A nanobody against a Sphingobacterium cupin

The surface covered by this nanobody is a patch of short strands and adjoining loops on a cupin domain-containing protein from Sphingobacterium. It offers a stretch of exposed backbone, aromatic side chains, and a scattering of acidic and basic groups. All the structures and binding outcomes described here come from computation, and none has been measured.

Target sequence: MQTASIFQNVTFQDKKPKMDLLLETNGSKEYRLAFAEGQYLKEHKTAASIIVEIVEGNIDFGVNGSKISLTKGMLVTLEPNVPHDLFAITQSIVRLSIHKKD

Starting nanobody: QVQLQESGGGLVQAGGSLRLSCAASGNISSFRGMGWYRQAPGKERELVASINFKGSTYYADSVKGRFTISRDNAKNTVYLQMNSLKPEDTAVYYCAASHTGRGSNGRLYEDDVDYWGQGTQVTVSS

Computed backbone of the complex, before any changes:
Amino acid sequence: MQTASIFQNVTFQDKKPKMDLLLETNGSKEYRLAFAEGQYLKEHKTAASIIVEIVEGNIDFGVNGSKISLTKGMLVTLEPNVPHDLFAITQSIVRLSIHKKD
Amino acid sequence: QVQLQESGGGLVQAGGSLRLSCAASGNISSFRGMGWYRQAPGKERELVASINFKGSTYYADSVKGRFTISRDNAKNTVYLQMNSLKPEDTAVYYCAASHTGRGSNGRLYEDDVDYWGQGTQVTVSS
Repeated sequence: MQTASIFQNVTFQDKKPKMDLLLETNGSKEYRLAFAEGQYLKEHKTAASIIVEIVEGNIDFGVNGSKISLTKGMLVTLEPNVPHDLFAITQSIVRLSIHKKD
Repeated sequence: QVQLQESGGGLVQAGGSLRLSCAASGNISSFRGMGWYRQAPGKERELVASINFKGSTYYADSVKGRFTISRDNAKNTVYLQMNSLKPEDTAVYYCAASHTGRGSNGRLYEDDVDYWGQGTQVTVSS
């Protein structure tokens, strides 16, 4: 049994959000993204299905030319290779689940 | 594609005023930091003034009290009002824009700049 805390040992970087691997199973990798206010994770895509959860704060989530404001407790799923970006309106903690290929 | 177009530069006598404008094409709502840099001959490019997505402003000490930055989101334009100009203000002025808004004081860091204008010359004669 593996355990991790999304809130313990959170650190923030000056320029970019801090990305930390919390847990890894045969089915997924579970990351924490720690955003200081005003940080931007530029447009990128993942070759796997992902789930993004806003654990704390407020994120402008950009996808398909649109922006969606996400707050605590909101989840978004993306198909593989869908470009997206994230901007932290306030200091935010984001959980990123990347599904492994079957 | 984002493009930044500066205007309003020129020749002015010391003590005079100029207003620089920077019009952005494309989706300006994604810019969380905008500002003005300048470069005088033989010197490094330096931040003059910037404004972030919350409206916080930053000014270099050399221009504080004389220059005012403002932003008009409806026109996708940022302005630099330059008053009490000095010969030391002579430089090429560059508009800069960034997707990030990091920093609590509105400062636009050069490493964060995603787009630069071509520059406009400001010359202040004594």

Residues are numbered sequentially along each chain, without an antibody numbering scheme. In the starting model, the binder's CDR3 runs along target G38 and reaches Y40, D14 and K15. CDR2 meets target E37, G38 and F87, while CDR1 lies by D60, K67 and F87. Each candidate is made from the best design so far, called the incumbent, and compared with it. Substitutions always refer to the binder.

The first candidate carries G101→V in CDR3, where the glycine forms a backbone-to-backbone hydrogen bond with target G38. The modelled interaction gets much weaker, and the candidate has no reliable placement on the target. Such a bond requires the two chains to come close, and a branched valine may crowd that approach or distort the loop. The starting design remains the incumbent.

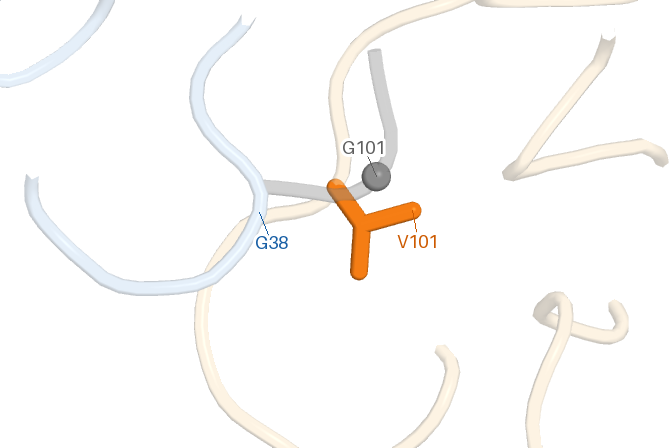
G101→V beside target G38, with the old side chain in gray, the new one in orange and the target in blue. These views use one predicted model apiece and draw its polar contacts as dashes; the description keeps to bonds found in a majority of the models.

The next candidate combines K54→R, G101→A and N105→D. In CDR2, K54 rests against target E37 and forms a salt bridge with it. In CDR3, G101 bonds to the G38 backbone, while N105 has no lasting contact. Predicted binding is greatly reduced. With no dependable model of the complex, the loss cannot be assigned to any one substitution, and the set is dropped.

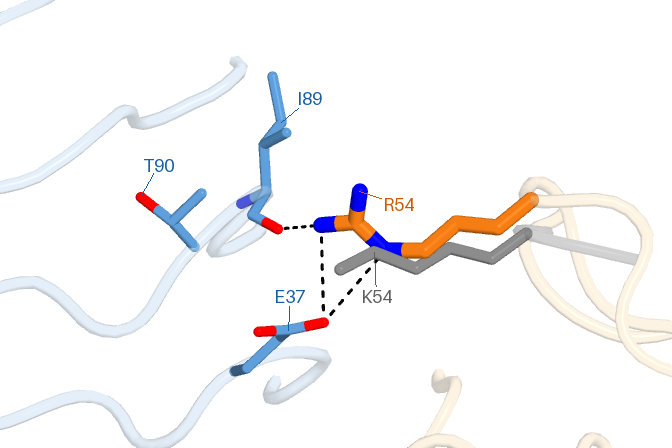
K54→R with target E37, I89 and T90.

S29→A, F53→P and R102→E change all three CDRs together. S29 has no stable contact, and F53 lies against target G38 and F87. R102 forms a salt bridge with target D14, leans on K15 and hydrogen-bonds to G38 backbone to backbone. The combination is predicted to impair binding severely, leaving the nanobody's position uncertain. Proline removes an aromatic surface, and glutamate would face acidic D14 with a like charge. Either could be responsible, and none of the changes is kept.

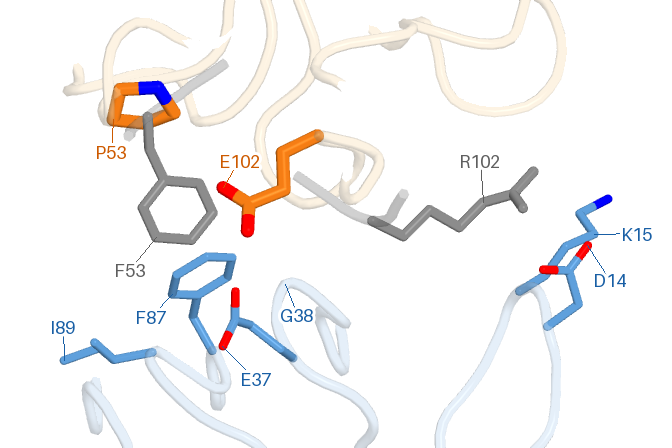
R102→E and F53→P laid onto the incumbent's pose, near target D14, K15, E37, G38, F87 and I89.

R102→K alone changes the residue that pairs with target D14 and touches K15 and G38. Predicted binding falls sharply, and no trustworthy bound arrangement emerges. Since lysine retains the positive charge, charge alone appears insufficient here. Arginine reaches farther, and its flat guanidinium group can donate hydrogen bonds in several directions, which probably suits the loop around D14. R102 stays.

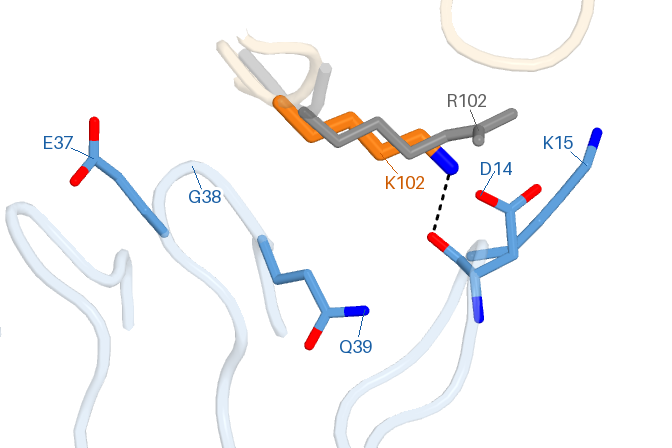
R102→K with target D14, K15, E37, G38 and Q39.

Another candidate joins S29→P, T100→N and G101→N. S29 has no persistent partner, whereas T100 and G101 in CDR3 both hydrogen-bond to the backbone of target G38. These substitutions are predicted to weaken binding greatly, and the complex cannot be modelled with confidence. Adjacent asparagines may be too bulky so near the target strand, although a proline in CDR1 could also contribute. The incumbent is retained.

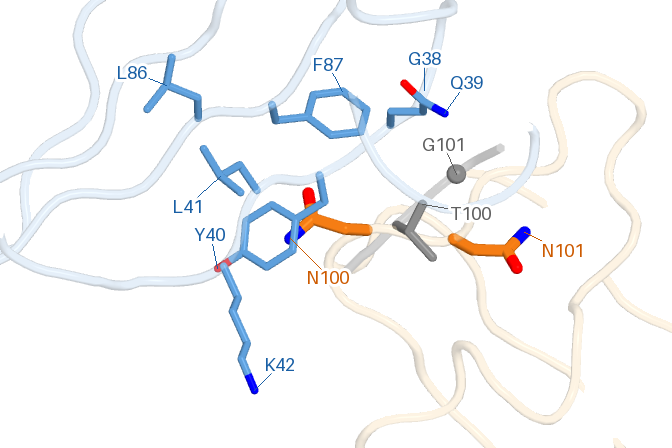
T100→N and G101→N laid onto the incumbent's pose, near target G38, Q39, Y40, L41, K42, L86 and F87.

T100→S removes a methyl group from the threonine that hydrogen-bonds to the backbone of target G38. The modelled interaction gets much stronger, and this candidate becomes the incumbent. The serine only grazes target G38 and Y40, so its direct contacts do not explain the gain. One possibility is that an unbranched residue lets CDR3 settle more comfortably against the strand.

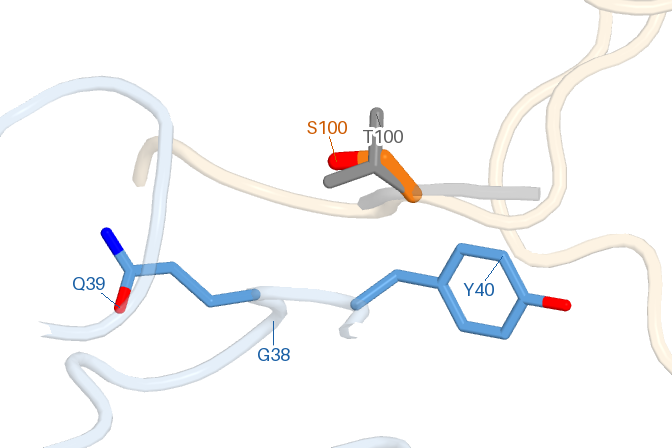
T100→S with target G38, Q39 and Y40.

With S100 now in place, S56→N alters a CDR2 residue that has no regular contact with the target. Predicted binding is essentially unchanged. The asparagine also stays clear of the interface, as might be expected of an exchange between polar residues facing solvent. It is not carried forward.

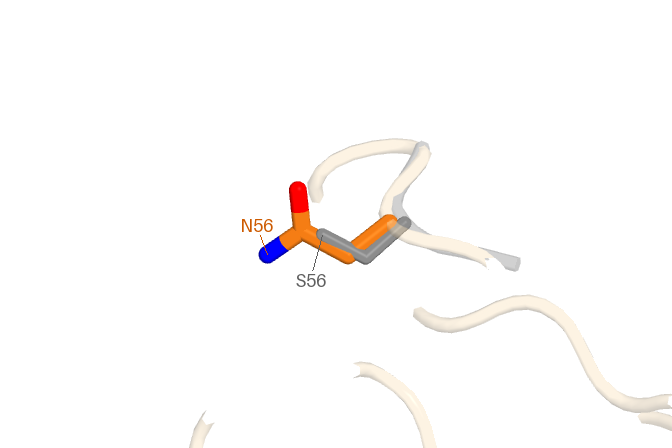
S56→N, with no target residue near enough to be drawn.

S100→D, G101→R and R102→K replace a continuous stretch of CDR3. S100 lightly touches target G38 and Y40, G101 bonds to the G38 backbone, and R102 engages D14, K15 and G38. A large loss of binding is predicted, with no settled placement on the target. R102→K was already damaging alone in the starting design and may be enough to account for this, so little can be learned about the other two. All three are discarded.

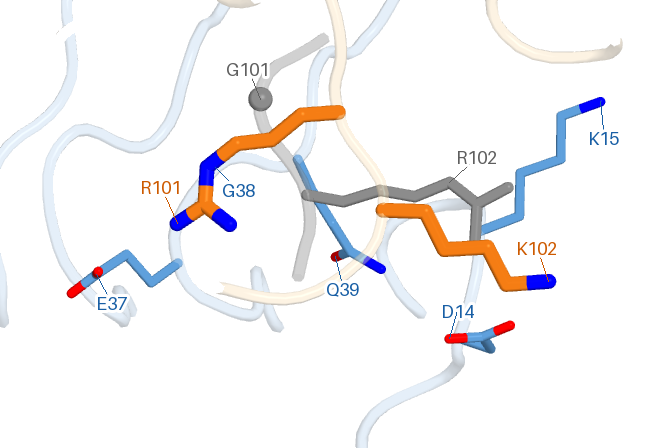
R102→K and G101→R laid onto the incumbent's pose, near target D14, K15, E37, G38 and Q39.

S100→G removes the side chain that skims target G38 and Y40. Predicted binding is much reduced. The complex still forms in the model, with glycine faintly touching G38, Y40 and F87, and binder R102 even gains contact with Q39 and a hydrogen bond to the D14 backbone. Added contacts therefore need not mean a better design. Glycine may leave the loop too flexible, or the serine hydroxyl may serve a purpose that the contacts do not reveal. S100 stays.

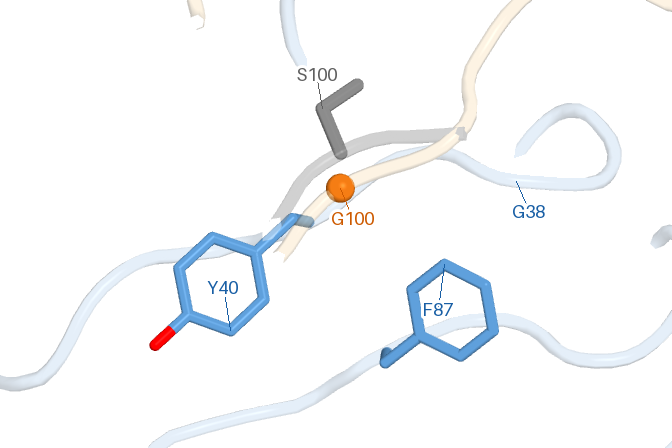
S100→G with target G38, Y40 and F87.

In CDR1, S29→W puts a large aromatic group in place of a serine that, in this incumbent, just brushes target K67. The modelled interaction gets weaker. Tryptophan makes no more than the same marginal contact, so its ring seems to find no pocket at this polar edge and may instead disturb the loop. The serine is kept.

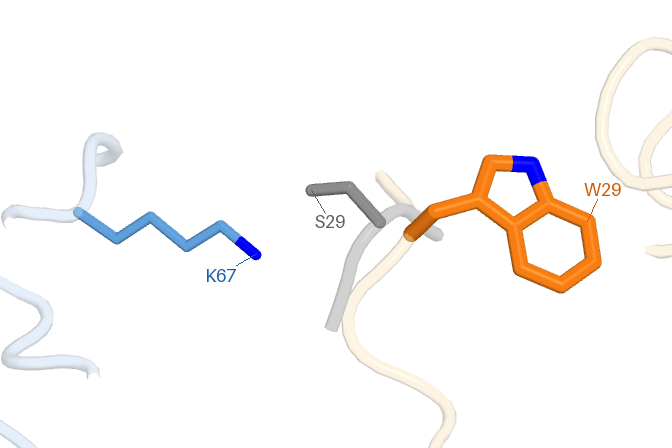
S29→W beside target K67.

D114→K reverses a charge near the end of CDR3, at a residue with no sustained target contact. This is predicted to impair binding. The lysine has no steady partner either, so direct contacts leave the result unexplained. Repulsion from nearby target K42 or a change in the support of the loop is conceivable. D114 is retained.

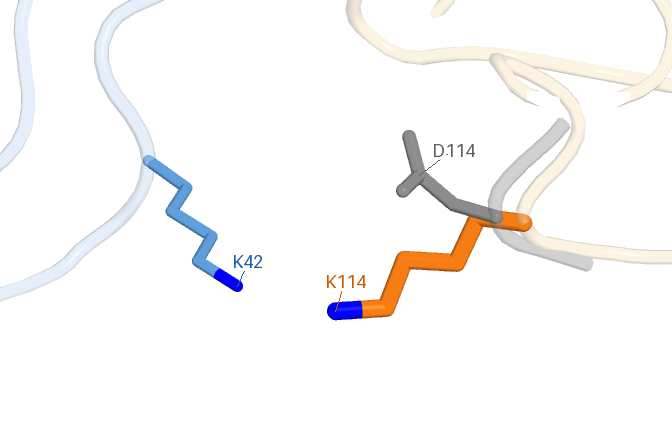
D114→K with target K42.

The following candidate combines K54→R, G101→A and Y109→L. K54 lies against target E37 in a salt bridge, G101 bonds to the G38 backbone, and Y109 in CDR3 has no lasting contact. Predicted binding is improved, and all three substitutions pass into a new incumbent. R54 keeps the E37 salt bridge and adds a hydrogen bond to the backbone of target I89. A101 preserves the bond to G38 and also rests against F87, while L109 stays off the target. Elsewhere, binder F53 and R102 lose their respective contact and backbone bond with G38, but R102 now lies against D14 and Q39 and hydrogen-bonds to the D14 backbone.

Arginine's reach and alanine's small nonpolar surface are plausible contributors, though neither is tested alone. The same pair fared very badly earlier, when accompanied by T100, D105 and Y109. Their value evidently depends on the surrounding sequence, perhaps on having serine next to the alanine.

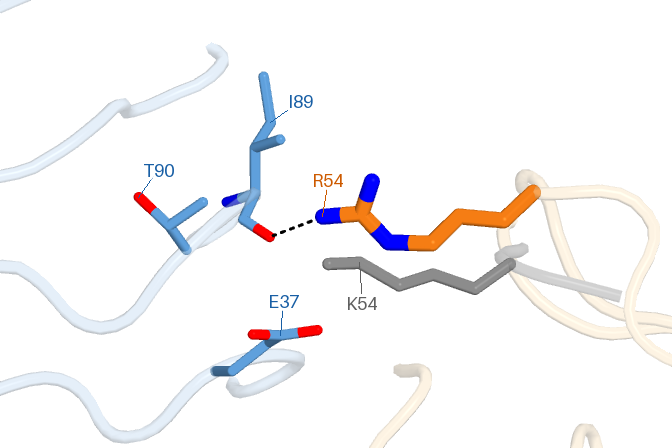
K54→R with target E37, I89 and T90.

R32→Y, R54→K and D112→Y come next. In CDR1, R32 forms a salt bridge with target D60 and lies against F87, close to the like charge of K67. R54 engages target E37 and I89, and D112 in CDR3 only grazes K15. The modelled interaction becomes far weaker, with no convincing bound arrangement. Lysine served at position 54 in earlier incumbents, which makes loss of the D60 salt bridge a likelier cause, but the substitutions are not separated. None is adopted.

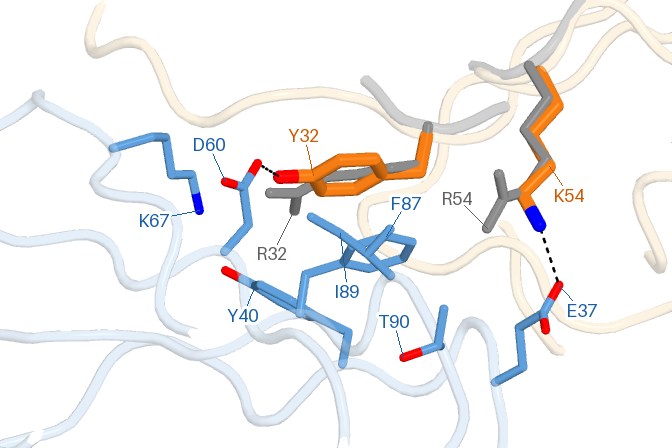
R32→Y and R54→K with target E37, Y40, D60, K67, F87, I89 and T90.

S104→P changes a CDR3 residue that makes no steady contact with the target. Predicted binding stays about the same. Proline likewise finds no partner, and this part of the loop apparently accommodates its restricted backbone without benefit. The incumbent stands.

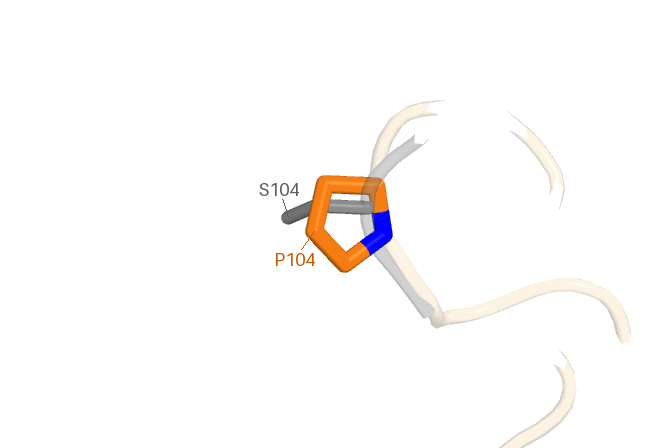
S104→P, with no target residue within drawing range.

N105→D introduces a negative charge at the neighbouring position, also free of regular target contact. There is no appreciable change in predicted binding, and the aspartate remains away from the interface. This suggests that it was not the main problem in the earlier combination with R54 and A101, although the background differs. It is not carried forward.

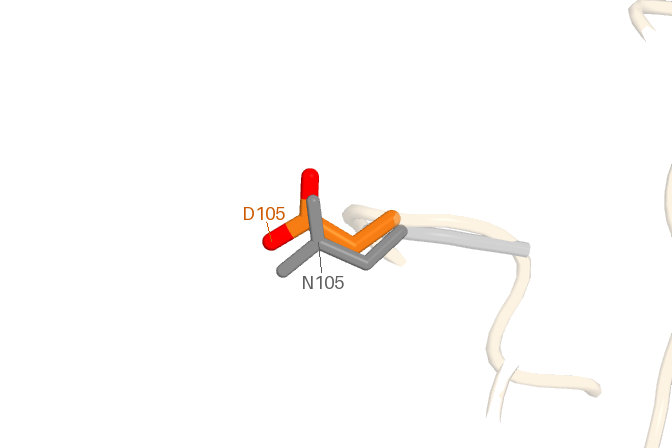
N105→D, with no target residue close enough to appear.

H99→D replaces the CDR3 histidine that lies against target Y40. The substitution is predicted to weaken binding drastically, and the nanobody no longer has a well-defined position. Histidine can present a flat ring to tyrosine, whereas aspartate is shorter, charged and costly to shield from water. Loss of that ring contact is the likely reason, and H99 stays.

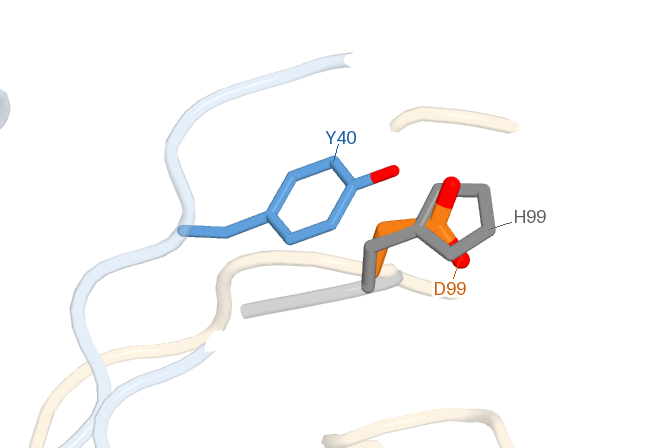
H99→D laid onto the incumbent's pose, beside target Y40.

S56→N, S104→P and N105→D are then applied together, at three positions without stable target contacts. Predicted binding is again little changed. None of the new residues engages the target, and substitutions that were neutral separately show no evident advantage in combination. The incumbent is kept.

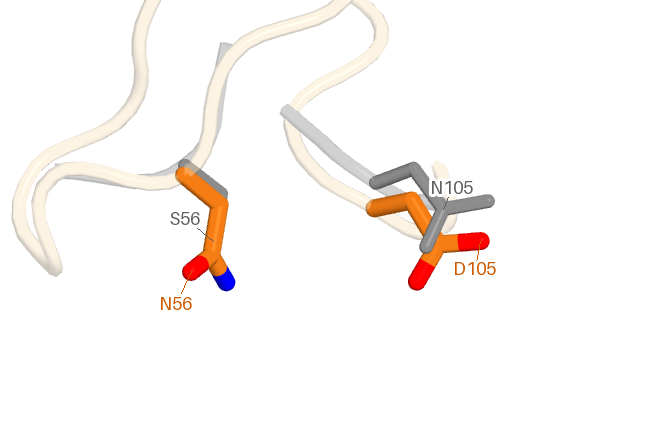
S56→N and N105→D, with no target residue near enough to be shown.

D111→P alters a CDR3 residue that formed a salt bridge with target K15 in the starting design and now hydrogen-bonds to it through the binder's backbone. Predicted binding drops steeply, and no reliable complex is obtained. Proline constrains the backbone, lacks an amide hydrogen and removes a negative charge near K15, any of which could upset this contact. D111 is retained.

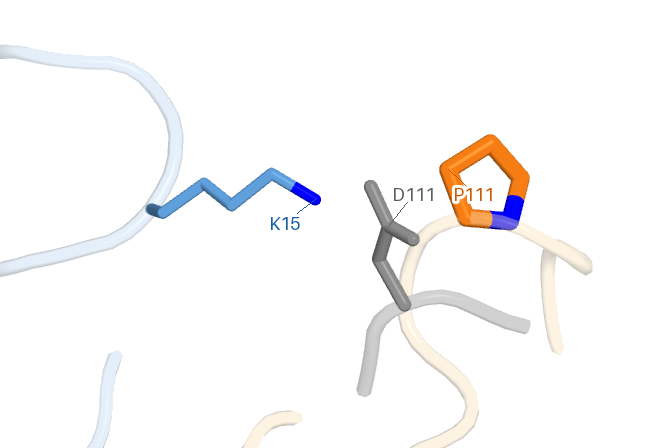
D111→P beside target K15.

A further candidate combines R32→H, S100→A and D112→N. R32 pairs with target D60 and lies by F87 and K67. S100 makes glancing contact with G38, Y40 and F87, and D112 with K15. The modelled interaction gets much weaker, and the bound position is uncertain. Histidine is shorter than arginine and mostly neutral, so it is unlikely to preserve the D60 salt bridge. However, the serine hydroxyl and the charge at 112 are lost too, and the cause remains open. The set is rejected.

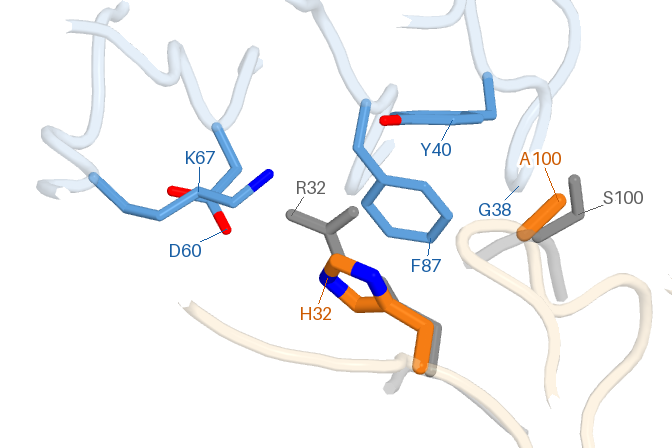
R32→H and S100→A with target G38, Y40, D60, K67 and F87.

The best design overall carries K54→R, T100→S, G101→A and Y109→L. Its predicted binding is far stronger than that of the starting nanobody, and its interface is modelled with confidence.

Final nanobody: QVQLQESGGGLVQAGGSLRLSCAASGNISSFRGMGWYRQAPGKERELVASINFRGSTYYADSVKGRFTISRDNAKNTVYLQMNSLKPEDTAVYYCAASHSARGSNGRLLEDDVDYWGQGTQVTVSS

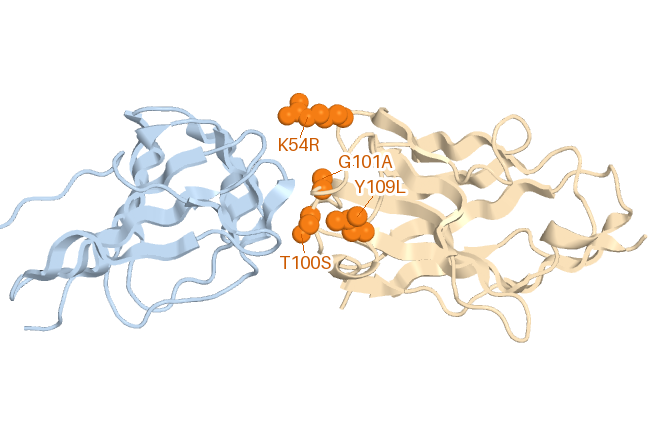
The whole final complex, with the target in pale blue, the binder in pale orange and the side chains that differ from the start as orange spheres.

Against this target, the predictions favor a CDR3 that fits closely along the strand containing G38. Binder position 99 suits a histidine ring against target Y40. Position 100 does best with serine, ahead of both threonine and glycine. Position 101 needs to keep its backbone bond to G38 and appears to require a small residue, either glycine or, in the final setting, an alanine that also touches F87. At 102 the preference is for arginine, spanning target D14, K15 and Q39, and even lysine is a poor replacement. Aspartate at 111 keeps the loop in contact with K15.

Around this core, the favored design places R32 opposite target D60, F53 against F87, and R54 between E37 and the I89 backbone, though the evidence for these comes from contacts and combined substitutions. A small polar S29 hydrogen-bonds to target K67 in the final model. Positions 56, 104 and 105 tolerate the changes tried but offer no gain. The predictions argue against bulk at 29 or 101, aspartate at 99, proline at 111 and lysine at 114, and they suggest preserving the positive groups that face the target's D14, E37 and D60.